The starting design is a nanobody that lays all three CDR loops against a largely helical patch of the bacterial ribonuclease VapC.

Target sequence: MIVDSSAMVAMLWKEPEAAPFLSAIIAAGGGLISAGNYLEASIVIDKQRDPAISAGLDNLLAELEIDIAPVTATQARLARQAYRDFGRGSGHPAKLNYGDCFAYALAVERGEPLLYKGDDFAHAGLARVVA

Starting nanobody: DVQLVESGGGVVQPGGSLRLSCVASGYTFGLIIVGWYRQAPGKEREKVAHIASGVGEYYADSAKGRFTISRDESKNTVYLQMNSLRPEDTAAYYCRAYDLGTLRPYWGQGTLVTVSS

In silico complex, binder last:
Amino acid sequence: MIVDSSAMVAMLWKEPEAAPFLSAIIAAGGGLISAGNYLEASIVIDKQRDPAISAGLDNLLAELEIDIAPVTATQARLARQAYRDFGRGSGHPAKLNYGDCFAYALAVERGEPLLYKGDDFAHAGLARVVA
Amino acid sequence: DVQLVESGGGVVQPGGSLRLSCVASGYTFGLIIVGWYRQAPGKEREKVAHIASGVGEYYADSAKGRFTISRDESKNTVYLQMNSLRPEDTAAYYCRAYDLGTLRPYWGQGTLVTVSS
């Protein structure tokens, strides 16, 4: 499965979705996060300026066996098209932002379902991880 | 804050059995992965078995069919039933748990298992 930054942050902040997300990743035996989404998530949690919270990101990735996938040129082209089709200002209900496009592109390239919080990808034609 | 206390180690003959216990305390959220590792002298620590909340059990190849992990949440205790013990099972056995509250793993002090004739 592919893990979006929204799901990663939900687990780190122990939001209501954290428990079902954790169970889904553990049952799958791990997953992938785009390097773009890893950076996005790290910026969010590092704003706290708390070394324990900052270490928690890498500790959670290691514990869940989530690997960081590189952003490739093929993914960048997929992400560019995704933003044209579904981005903010496109008129599409999906309203993908910059970070969403990395998760989208990795999921499409790999042919794998996406784990995410909320409805950001609901209309983008991706398979969703049932959590 | 999380404390893990192992017990049940000892000396046993080949073919014998032991039951290890790990009592957990000091956590404010759930322990999402709890299990057992072992380290023989001169070797790297290796996973033996774990229980993942909401998922089930995992066993290393060396443990399958001989060892059973179980959890009693009412006692905050994880057990490792070890049957058909062999000399190569001789090691220090450590309880390990990942605490969602602190986002880090914790280790017990270890309990020694010696299998010899």
């Amino acid at each position: 499965m592919i893990v979006d930054s929204s799901a990663m942050v939900a687990m780190l902040w122990k939001e209501p979705e954290a428990a079902p997300f954790l169970s889904a990743i553990i049952a799958a035996g791990g997953g992938l996060i785009s390097a773009g989404n890893y950076l996005e998530a790290s910026i969010v949690i590092d704003k706290q300026r708390d070394p324990a919270i900052s270490a928690g990101l890498d500790n959670l990735l290691a514990e869940l066996e989530i690997d960081i996938a590189p952003v490739t040129a093929t993914q960048a082209r997929l992400a560019r098209q995704a933003y044209r089709d579904f981005g903010r200002g496109s008129g599409h209900p999906a309203k993908l932002n910059y970070g969403d496009c990395f998760a989208y592109a990795l999921a499409v390239e790999r042919g794998e379902p996406l784990l995410y919080k909320g409805d950001d990808f609901a209309h983008a034609g991706l398979a969703r991880v049932v959590a | 804050d999380v404390q893990l206390v192992e017990s049940g180690g000892g000396v046993v003959q080949p073919g014998g059995s032991l039951r290890l216990s790990c009592v957990a305390s000091g956590y404010t959220f759930g322990l999402i992965i709890v299990g057992w590792y072992r380290q023989a002298p001169g070797k790297e620590r290796e996973k033996v078995a774990h229980i993942a909340s909401g998922v089930g059990e995992y066993y290393a190849d060396s443990a399958k069919g001989r060892f059973t992990i179980s959890r009693d949440e009412s006692k905050n205790t994880v057990y490792l039933q070890m049957n058909s013990l062999r000399p190569e099972d001789t090691a220090a056995y450590y309880c390990r748990a990942y605490d969602l509250g602190t986002l880090r793993p914790y280790w017990g002090q270890g309990t020694l298992v010696t299998v010899s004739s």

Every structure and effect on binding here is a computed best guess, not a measurement. Numbering runs sequentially along each chain, without an antibody scheme.

In CDR1, Phe29 rests on target Lys14, Ile32 on target Leu22, and Ile33 on target Ile26 and Glu63. CDR2's Ala52 and Val55 gather around target Ile26. In CDR3, Arg96 makes a salt bridge with target Glu63, while Tyr98, Leu100 and Leu103 each meet a target leucine. Every round makes swaps in the best nanobody so far, the parent sequence.

Round 1 brings p.Phe29Glu, p.Gly54Thr and p.Tyr98His. Phe29 touches target Lys14, Gly54 grazes target Ser23, and Tyr98 covers target Leu60 and Glu63. Can these swaps be regarded as beneficial?

Prediction: No, they are strongly detrimental. No reliable placement emerges. Trading two aromatic contacts for more polar side chains may be responsible.

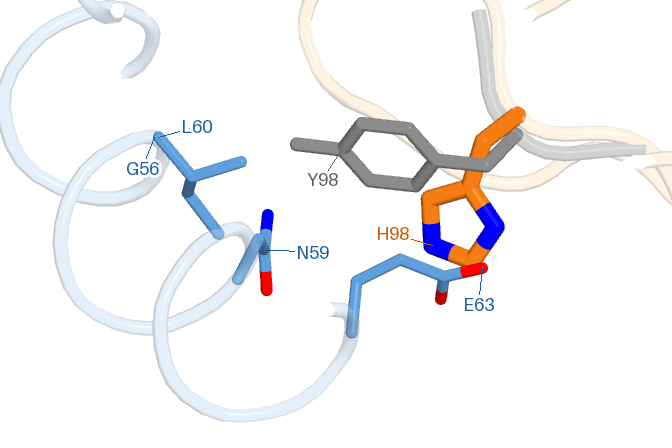
The p.Tyr98His swap laid onto the parent's pose, old side chain gray and new orange, with target Asn59, Leu60 and Glu63 in blue. Here and below, any dashes link polar atoms that lie close in one sampled model; some don't hold up in repeat predictions, and the text doesn't count them.

Round 2 tries p.Val34Ile, p.Tyr98Phe and p.Gly101Ala. Val34 has no steady contact, Tyr98 covers target Leu60 and Glu63, and Gly101 brushes target Lys14. Is predicted binding up, down or flat?

Prediction: Up, by a lot, and this becomes the parent sequence. Phe98 adds target Asn59 to the ring's contacts, Ala101 makes a backbone hydrogen bond to target Lys14, and Ile34 stays uninvolved. Dropping the ring's hydroxyl may suit the nonpolar surface, though no swap earns sole credit.

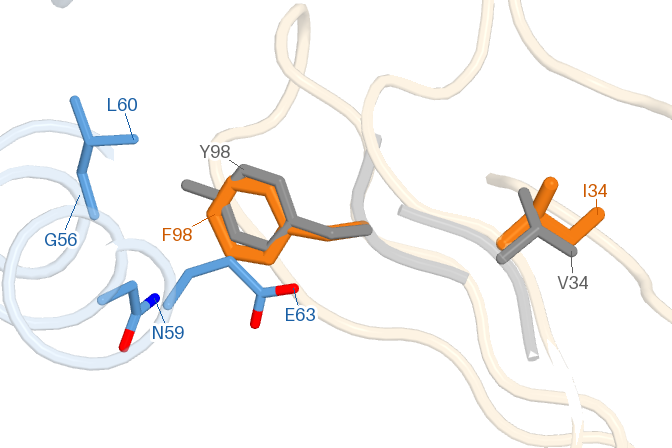
The p.Tyr98Phe and p.Val34Ile swaps, with target Asn59, Leu60 and Glu63.

Round 3 pairs p.Leu103Ile with p.Arg104Phe. Leu103 touches target Leu12 and Gly56 and has a backbone hydrogen bond to target Asn59, which Arg104 skims. Is the variant predicted to strengthen or weaken binding?

Prediction: To weaken it greatly. Ile103 keeps those contacts and adds target Lys14, and Phe104 stays peripheral. Binder Lys47 gains a salt bridge to target Glu65, but Ile32 and Leu100 lose packing on target Leu22 and Lys14, respectively. Perhaps the loops seat less well.

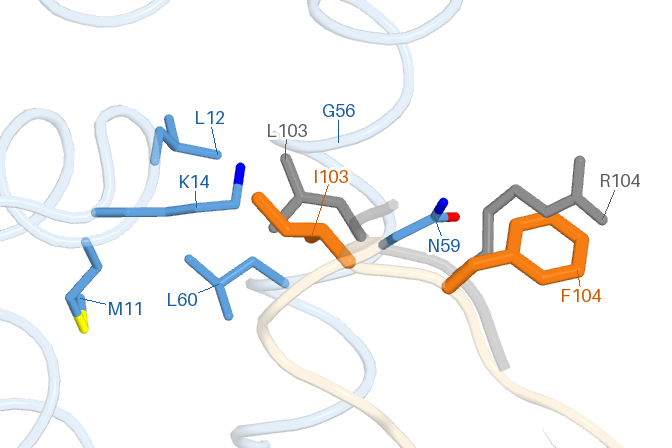
The p.Leu103Ile and p.Arg104Phe swaps, with target Leu12, Lys14 and Asn59.

Round 4 combines p.Val55Trp, p.Phe98Tyr and p.Arg104Leu. Val55 sits against target Ser23, Ile26 and Ala27, Phe98 against target Asn59, Leu60 and Glu63, and Arg104 skims target Asn59. Which way does modelled binding move?

Prediction: Steeply downward, with no dependable pose. Tryptophan may be too bulky against the helix, and the restored hydroxyl may also cost something.

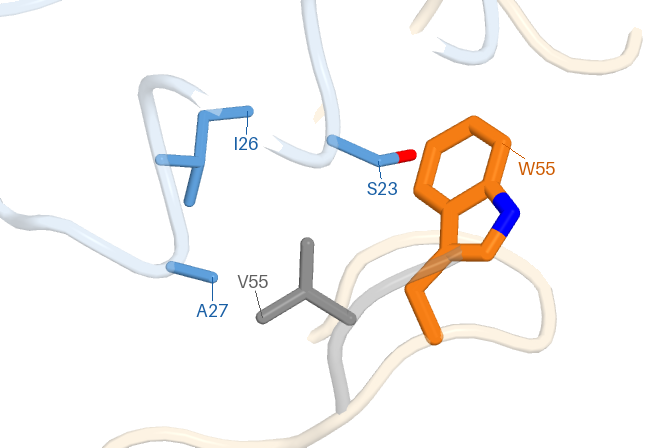
The p.Val55Trp swap on the parent's pose, with target Ser23, Ile26 and Ala27.

Round 5 makes p.Ile33Val and p.Val55Thr. Both old residues touch target Ile26, and Ile33 also reaches target Glu63. Should we expect tighter or looser binding?

Prediction: Looser. Val33 only grazes target Glu63, and Thr55 holds no steady contact. Threonine has nearly valine's shape, so its polarity may be unwelcome, while the shorter residue 33 probably lacks reach.

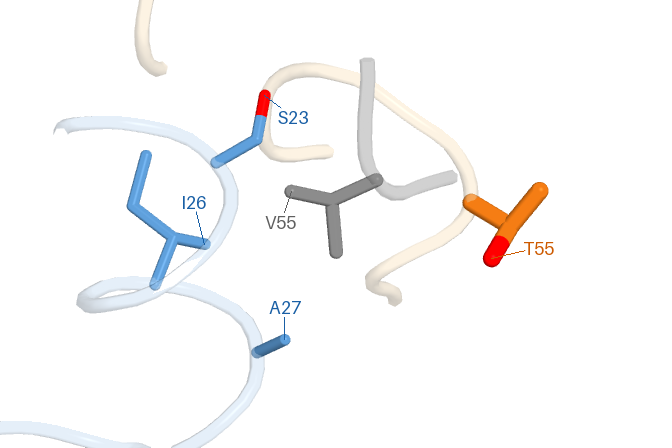
The p.Val55Thr swap, with target Ser23, Ile26 and Ala27.

Round 6 offers p.Ile33Gly, p.Ser53His and p.Val55Ile. Ile33 and Val55 share target Ile26, and Ser53 has a backbone hydrogen bond to target Ser23. Can this set be called beneficial?

Prediction: No, it is detrimental. That hydrogen bond disappears, Gly33 hardly meets the target, and Ile55 retains only target Ser23 and Ala27. Uncovering target Ile26 without compensation is a plausible cause.

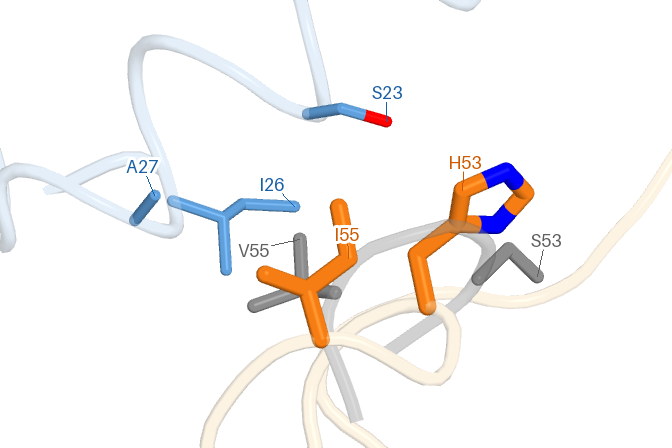
The p.Val55Ile and p.Ser53His swaps, with target Ser23, Ile26 and Ala27.

Round 7 introduces p.Gly54Phe, p.Leu100Asn and p.Leu103Ile. Gly54 brushes target Ser23, Leu100 lies on target Lys14 and Leu22, and Leu103 on target Leu12 and Gly56. Up, down or flat for computed binding?

Prediction: Far down, and the nanobody cannot be placed with confidence. Polar asparagine probably suits target Leu22 poorly, though either companion swap could contribute.

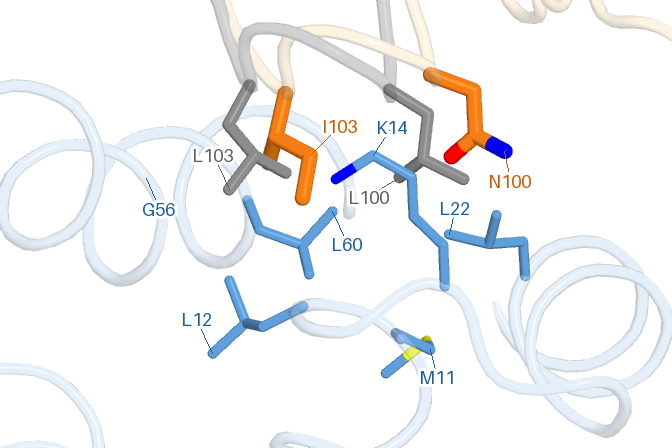
The p.Leu103Ile and p.Leu100Asn swaps on the parent's pose, with target Leu12, Lys14 and Leu22.

Round 8 tests p.Ile33Ala, p.Ser53Glu and p.Leu103Trp. Ile33 touches target Ile26 and Glu63, Ser53 bonds to target Ser23, and Leu103 meets target Leu12 and Gly56. Is binding expected to strengthen or weaken?

Prediction: To weaken sharply. Without a trustworthy pose, we can only suspect that alanine leaves a gap and tryptophan crowds its site.

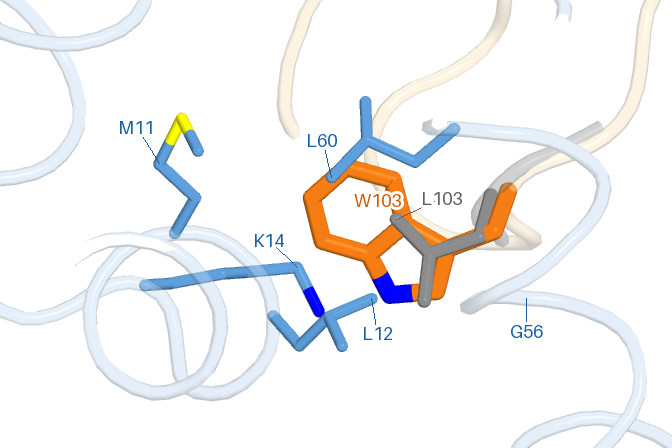
The p.Leu103Trp swap on the parent's pose, with target Leu12, Gly56 and Leu60.

Round 9 carries p.Ile33Leu, p.Ser53Phe, p.Gly54Tyr and p.Leu100Asn. Ile33 contacts target Ile26 and Glu63, Ser53 and Gly54 face target Ser23, and Leu100 covers target Lys14 and Leu22. In which direction does predicted binding go?

Prediction: Far downward. Tyr54 picks up target Ala19 and a backbone hydrogen bond to target Ser23, but Phe53 disengages, Leu33 loses target Ile26, and Asn100 scarcely reaches its partners. The lost nonpolar packing seems to outweigh the gains.

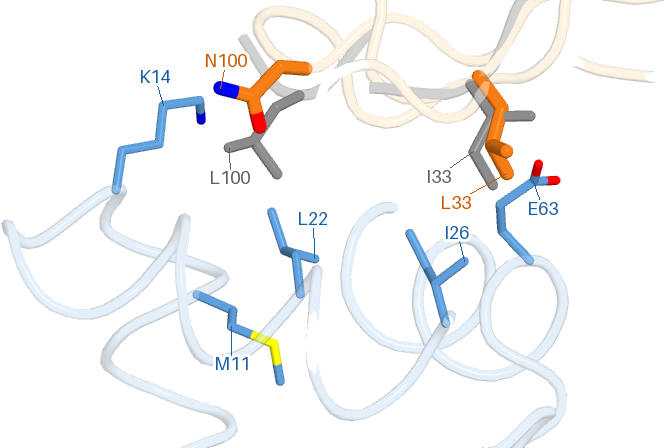
The p.Leu100Asn and p.Ile33Leu swaps, with target Lys14, Leu22, Ile26 and Glu63.

Round 10 joins p.Thr28Ile and p.Leu100Tyr. Thr28 has no lasting contact, while Leu100 covers target Leu22 and Lys14, with a backbone hydrogen bond to the latter. Is modelled binding tighter or looser?

Prediction: Neither, really, so the parent sequence stays. Tyr100 keeps that packing, adds target Met11 and hydrogen-bonds to its backbone, while Ile28 remains idle. Contacts lost by binder Ala52, Ala101 and Leu103 may cancel the gain.

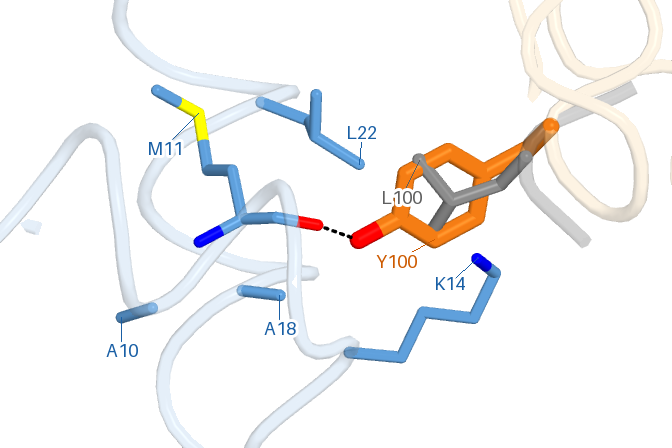
The p.Leu100Tyr swap, with target Met11, Lys14 and Leu22.

Round 11 applies p.Ile32Gly, p.Leu100Phe and p.Ala101Phe. Ile32 and Leu100 share target Leu22, and Ala101 bonds to target Lys14. Can we regard these as beneficial?

Prediction: No, they are inconsequential. Gly32 loses contact, Phe101 keeps the backbone bond, and Phe100 reaches target Leu22, Ile26, Leu60 and Leu64. That larger ring may make up for the missing isoleucine.

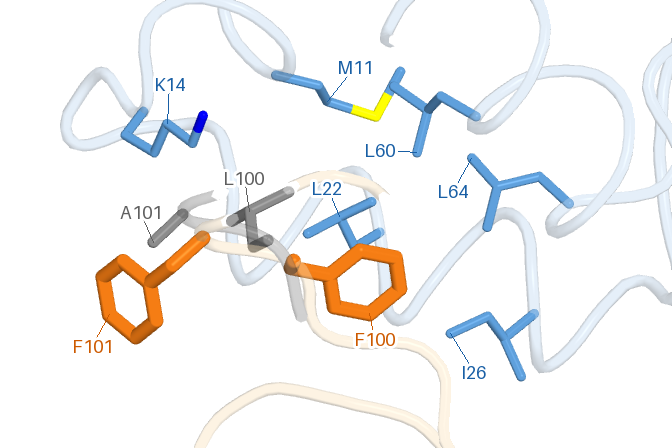
The p.Leu100Phe and p.Ala101Phe swaps, with target Lys14, Leu22, Ile26, Leu60 and Leu64.

Round 12 brings p.Leu31Ile, p.Glu57Thr, p.Arg96Asn and p.Leu100Tyr. Leu31 and Glu57 lack steady contacts, Arg96 pairs with target Glu63, and Leu100 covers target Lys14 and Leu22. Is expected binding up, down or flat?

Prediction: Up, and all four swaps enter the parent sequence. Tyr100 again engages target Met11, Asn96 gives up the salt bridge, and framework Lys47 forms one with target Glu65. Since Tyr100 brought no net gain before, the other swaps probably contribute, although Ile31 and Thr57 have no steady contacts to explain how.

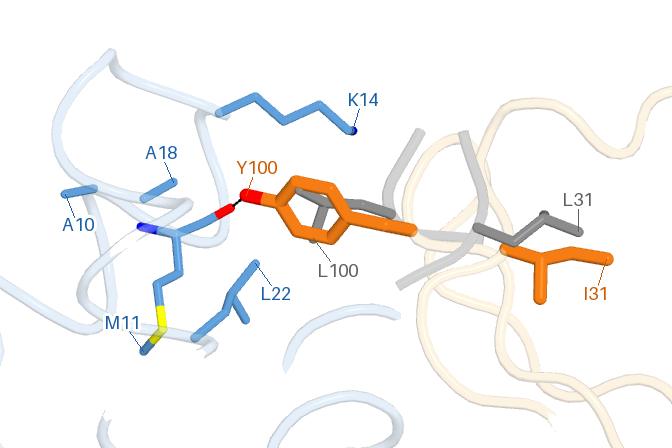
The p.Leu100Tyr and p.Leu31Ile swaps, with target Met11, Lys14 and Leu22.

Round 13 couples p.Phe98Ile with p.Leu103Tyr. Phe98 spans target Asn59, Leu60 and Glu63, and Leu103 meets target Gly56 and Asn59. Is this predicted to strengthen or weaken binding?

Prediction: To weaken it. Tyr103 spreads widely and bonds to the backbone of target Met11, but binder Tyr100 loses that same partner, and Ile98 keeps only target Glu63. The tyrosines may compete, while isoleucine seems unable to replace the ring.

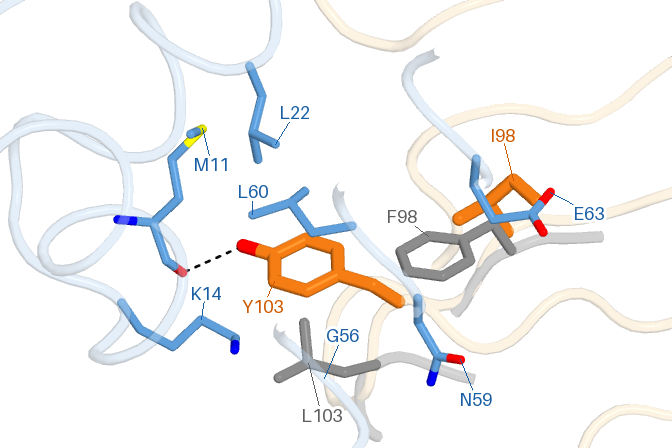
The p.Leu103Tyr and p.Phe98Ile swaps, with target Met11, Asn59, Leu60 and Glu63.

Round 14 tries p.Ala52Val, p.Phe98Ile, p.Ala101Val and p.Leu103Ile. Ala52 grazes target Ile26, Ala101 bonds to target Lys14, and Phe98 and Leu103 line the helix around target Asn59. Where does computed binding move?

Prediction: Sharply downward, leaving no convincing pose. All four newcomers branch next to the backbone, which may distort the loops.

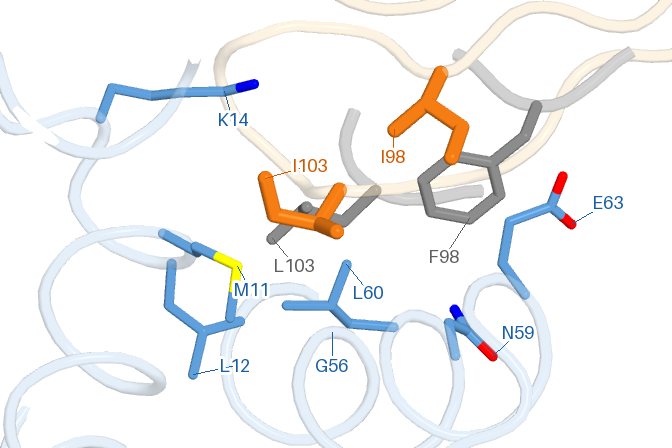
The p.Leu103Ile and p.Phe98Ile swaps on the parent's pose, with target Gly56, Asn59, Leu60 and Glu63.

Round 15 makes p.Ile33Lys and p.Tyr100Met. Ile33 touches target Ile26 and Glu63, and Tyr100 touches target Met11, Lys14 and Leu22. Do we expect tighter or looser binding?

Prediction: Tighter, and both swaps join the parent sequence. Lys33 forms a salt bridge with target Glu63 and hydrogen-bonds to its backbone. Met100 rests on target Leu22 with a backbone bond to target Lys14, while Ser53 regains its bond to target Ser23 and Leu103 its contact with target Leu12. Charge pairing and a flexible nonpolar chain may both help.

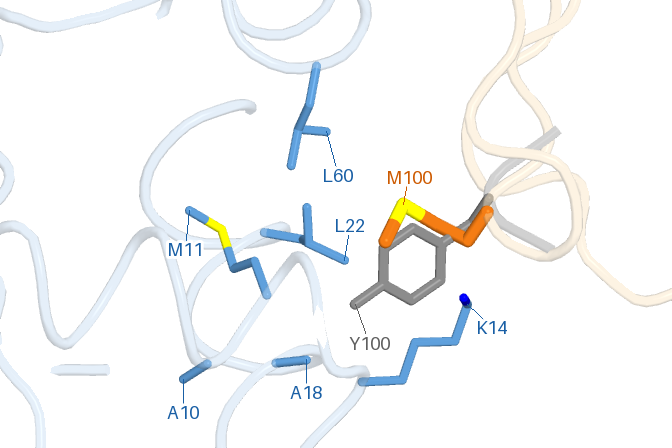
The p.Tyr100Met swap, with target Met11, Lys14 and Leu22.

Round 16 combines p.Val55Phe, p.Asn96Tyr and p.Leu103Ile. Val55 covers target Ser23, Ile26 and Ala27, Asn96 skims target Glu63, and Leu103 meets target Leu12, Gly56 and Asn59. Can this combination be considered beneficial?

Prediction: No, it is detrimental. Phe55 and Ile103 keep those partners, and Tyr96 hydrogen-bonds to target Glu63, yet binder Ile32, Ala52 and Ser53 lose contacts. The added bulk may prop the interface apart.

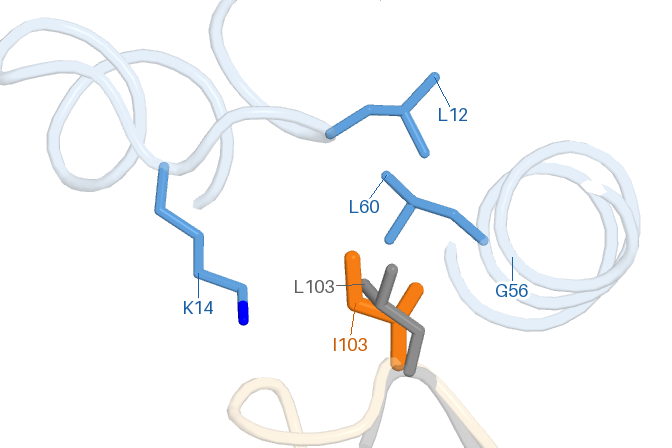
The p.Leu103Ile swap, with target Leu12, Lys14, Gly56 and Leu60.

Round 17 tests p.Thr28Ile, p.Ser53Val, p.Asn96Arg and p.Met100Tyr. Thr28 has no steady partner, Ser53 bonds to target Ser23, Asn96 brushes target Glu63, and Met100 meets target Lys14 and Leu22. Up, down or flat for predicted binding?

Prediction: Down. Arg96 restores its salt bridge and Tyr100 its hold on target Met11, but Val53 loses the hydrogen bond and Leu103 leaves target Leu12. With binder Lys33 already serving target Glu63, a second positive charge may add little.

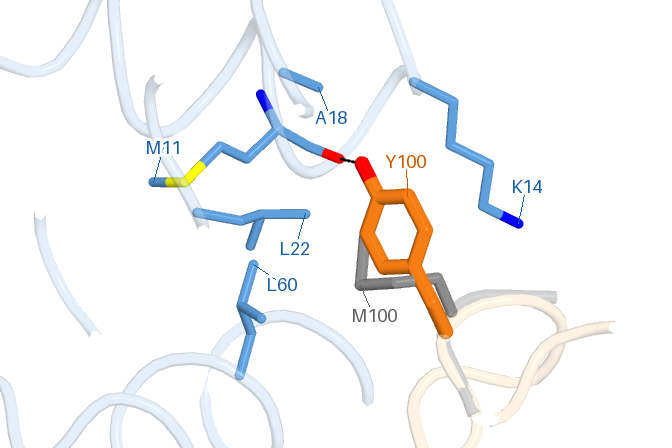
The p.Met100Tyr swap, with target Met11, Lys14 and Leu22.

Round 18 introduces p.Ser53Lys, p.Phe98Leu, p.Leu103Ala and p.Pro105Val. Ser53 bonds to target Ser23, and the other three all contact target Asn59, with Phe98 and Leu103 also covering target leucines. Is binding predicted to strengthen or weaken?

Prediction: To weaken greatly. The nanobody shifts, Lys53 disengages, Leu98 loses target Asn59, and Ala103 makes only glancing contact, although Val105 adds target Glu63. Shrinking two nonpolar anchors probably unseats CDR3.

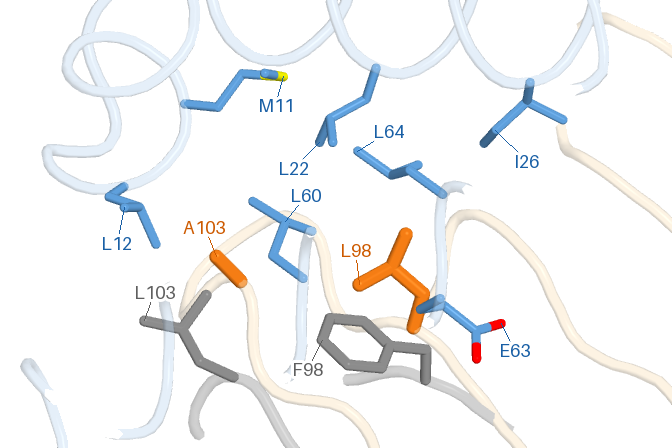
The p.Phe98Leu and p.Leu103Ala swaps, with target Met11, Leu12, Leu60 and Glu63.

The best design is therefore that of round 15, predicted to bind far better than the start, with a confidently modelled interface. It carries p.Leu31Ile, p.Ile33Lys, p.Val34Ile, p.Glu57Thr, p.Arg96Asn, p.Tyr98Phe, p.Leu100Met and p.Gly101Ala.

Final nanobody: DVQLVESGGGVVQPGGSLRLSCVASGYTFGIIKIGWYRQAPGKEREKVAHIASGVGTYYADSAKGRFTISRDESKNTVYLQMNSLRPEDTAAYYCNAFDMATLRPYWGQGTLVTVSS

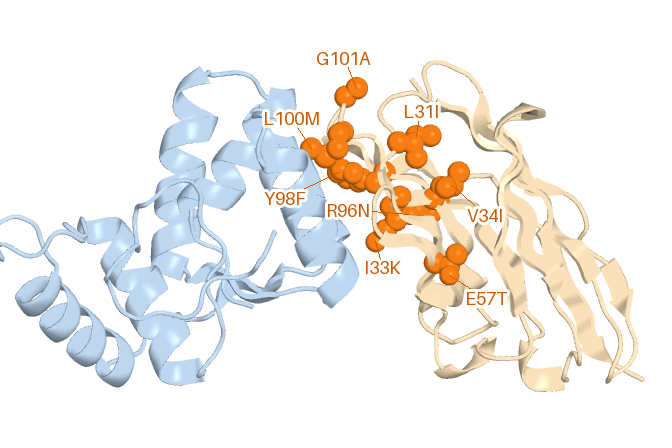
The whole final complex, target pale blue and binder pale orange, with side chains that differ from the start as orange spheres.

So what does this target want? The predictions favor a nonpolar CDR3 core: phenylalanine at 98 over target Leu60, leucine at 103 against target Leu12 and Gly56, and methionine at 100 on target Leu22, where leucine and aromatic rings also appear tolerable. In CDR2 they favor compact Ala52 and Val55 against target Ile26, with Ser53 keeping its backbone bond to target Ser23. Binder lysines at 33 and 47 complement target Glu63 and Glu65.

Because swaps always come in groups, the warnings are inferences too. The predictions disfavor replacing binder Phe98 or Leu103, shortening residue 33, placing asparagine at 100, and adding bulk to CDR2. A new contact appears worthwhile only when it outweighs what the neighboring residues give up.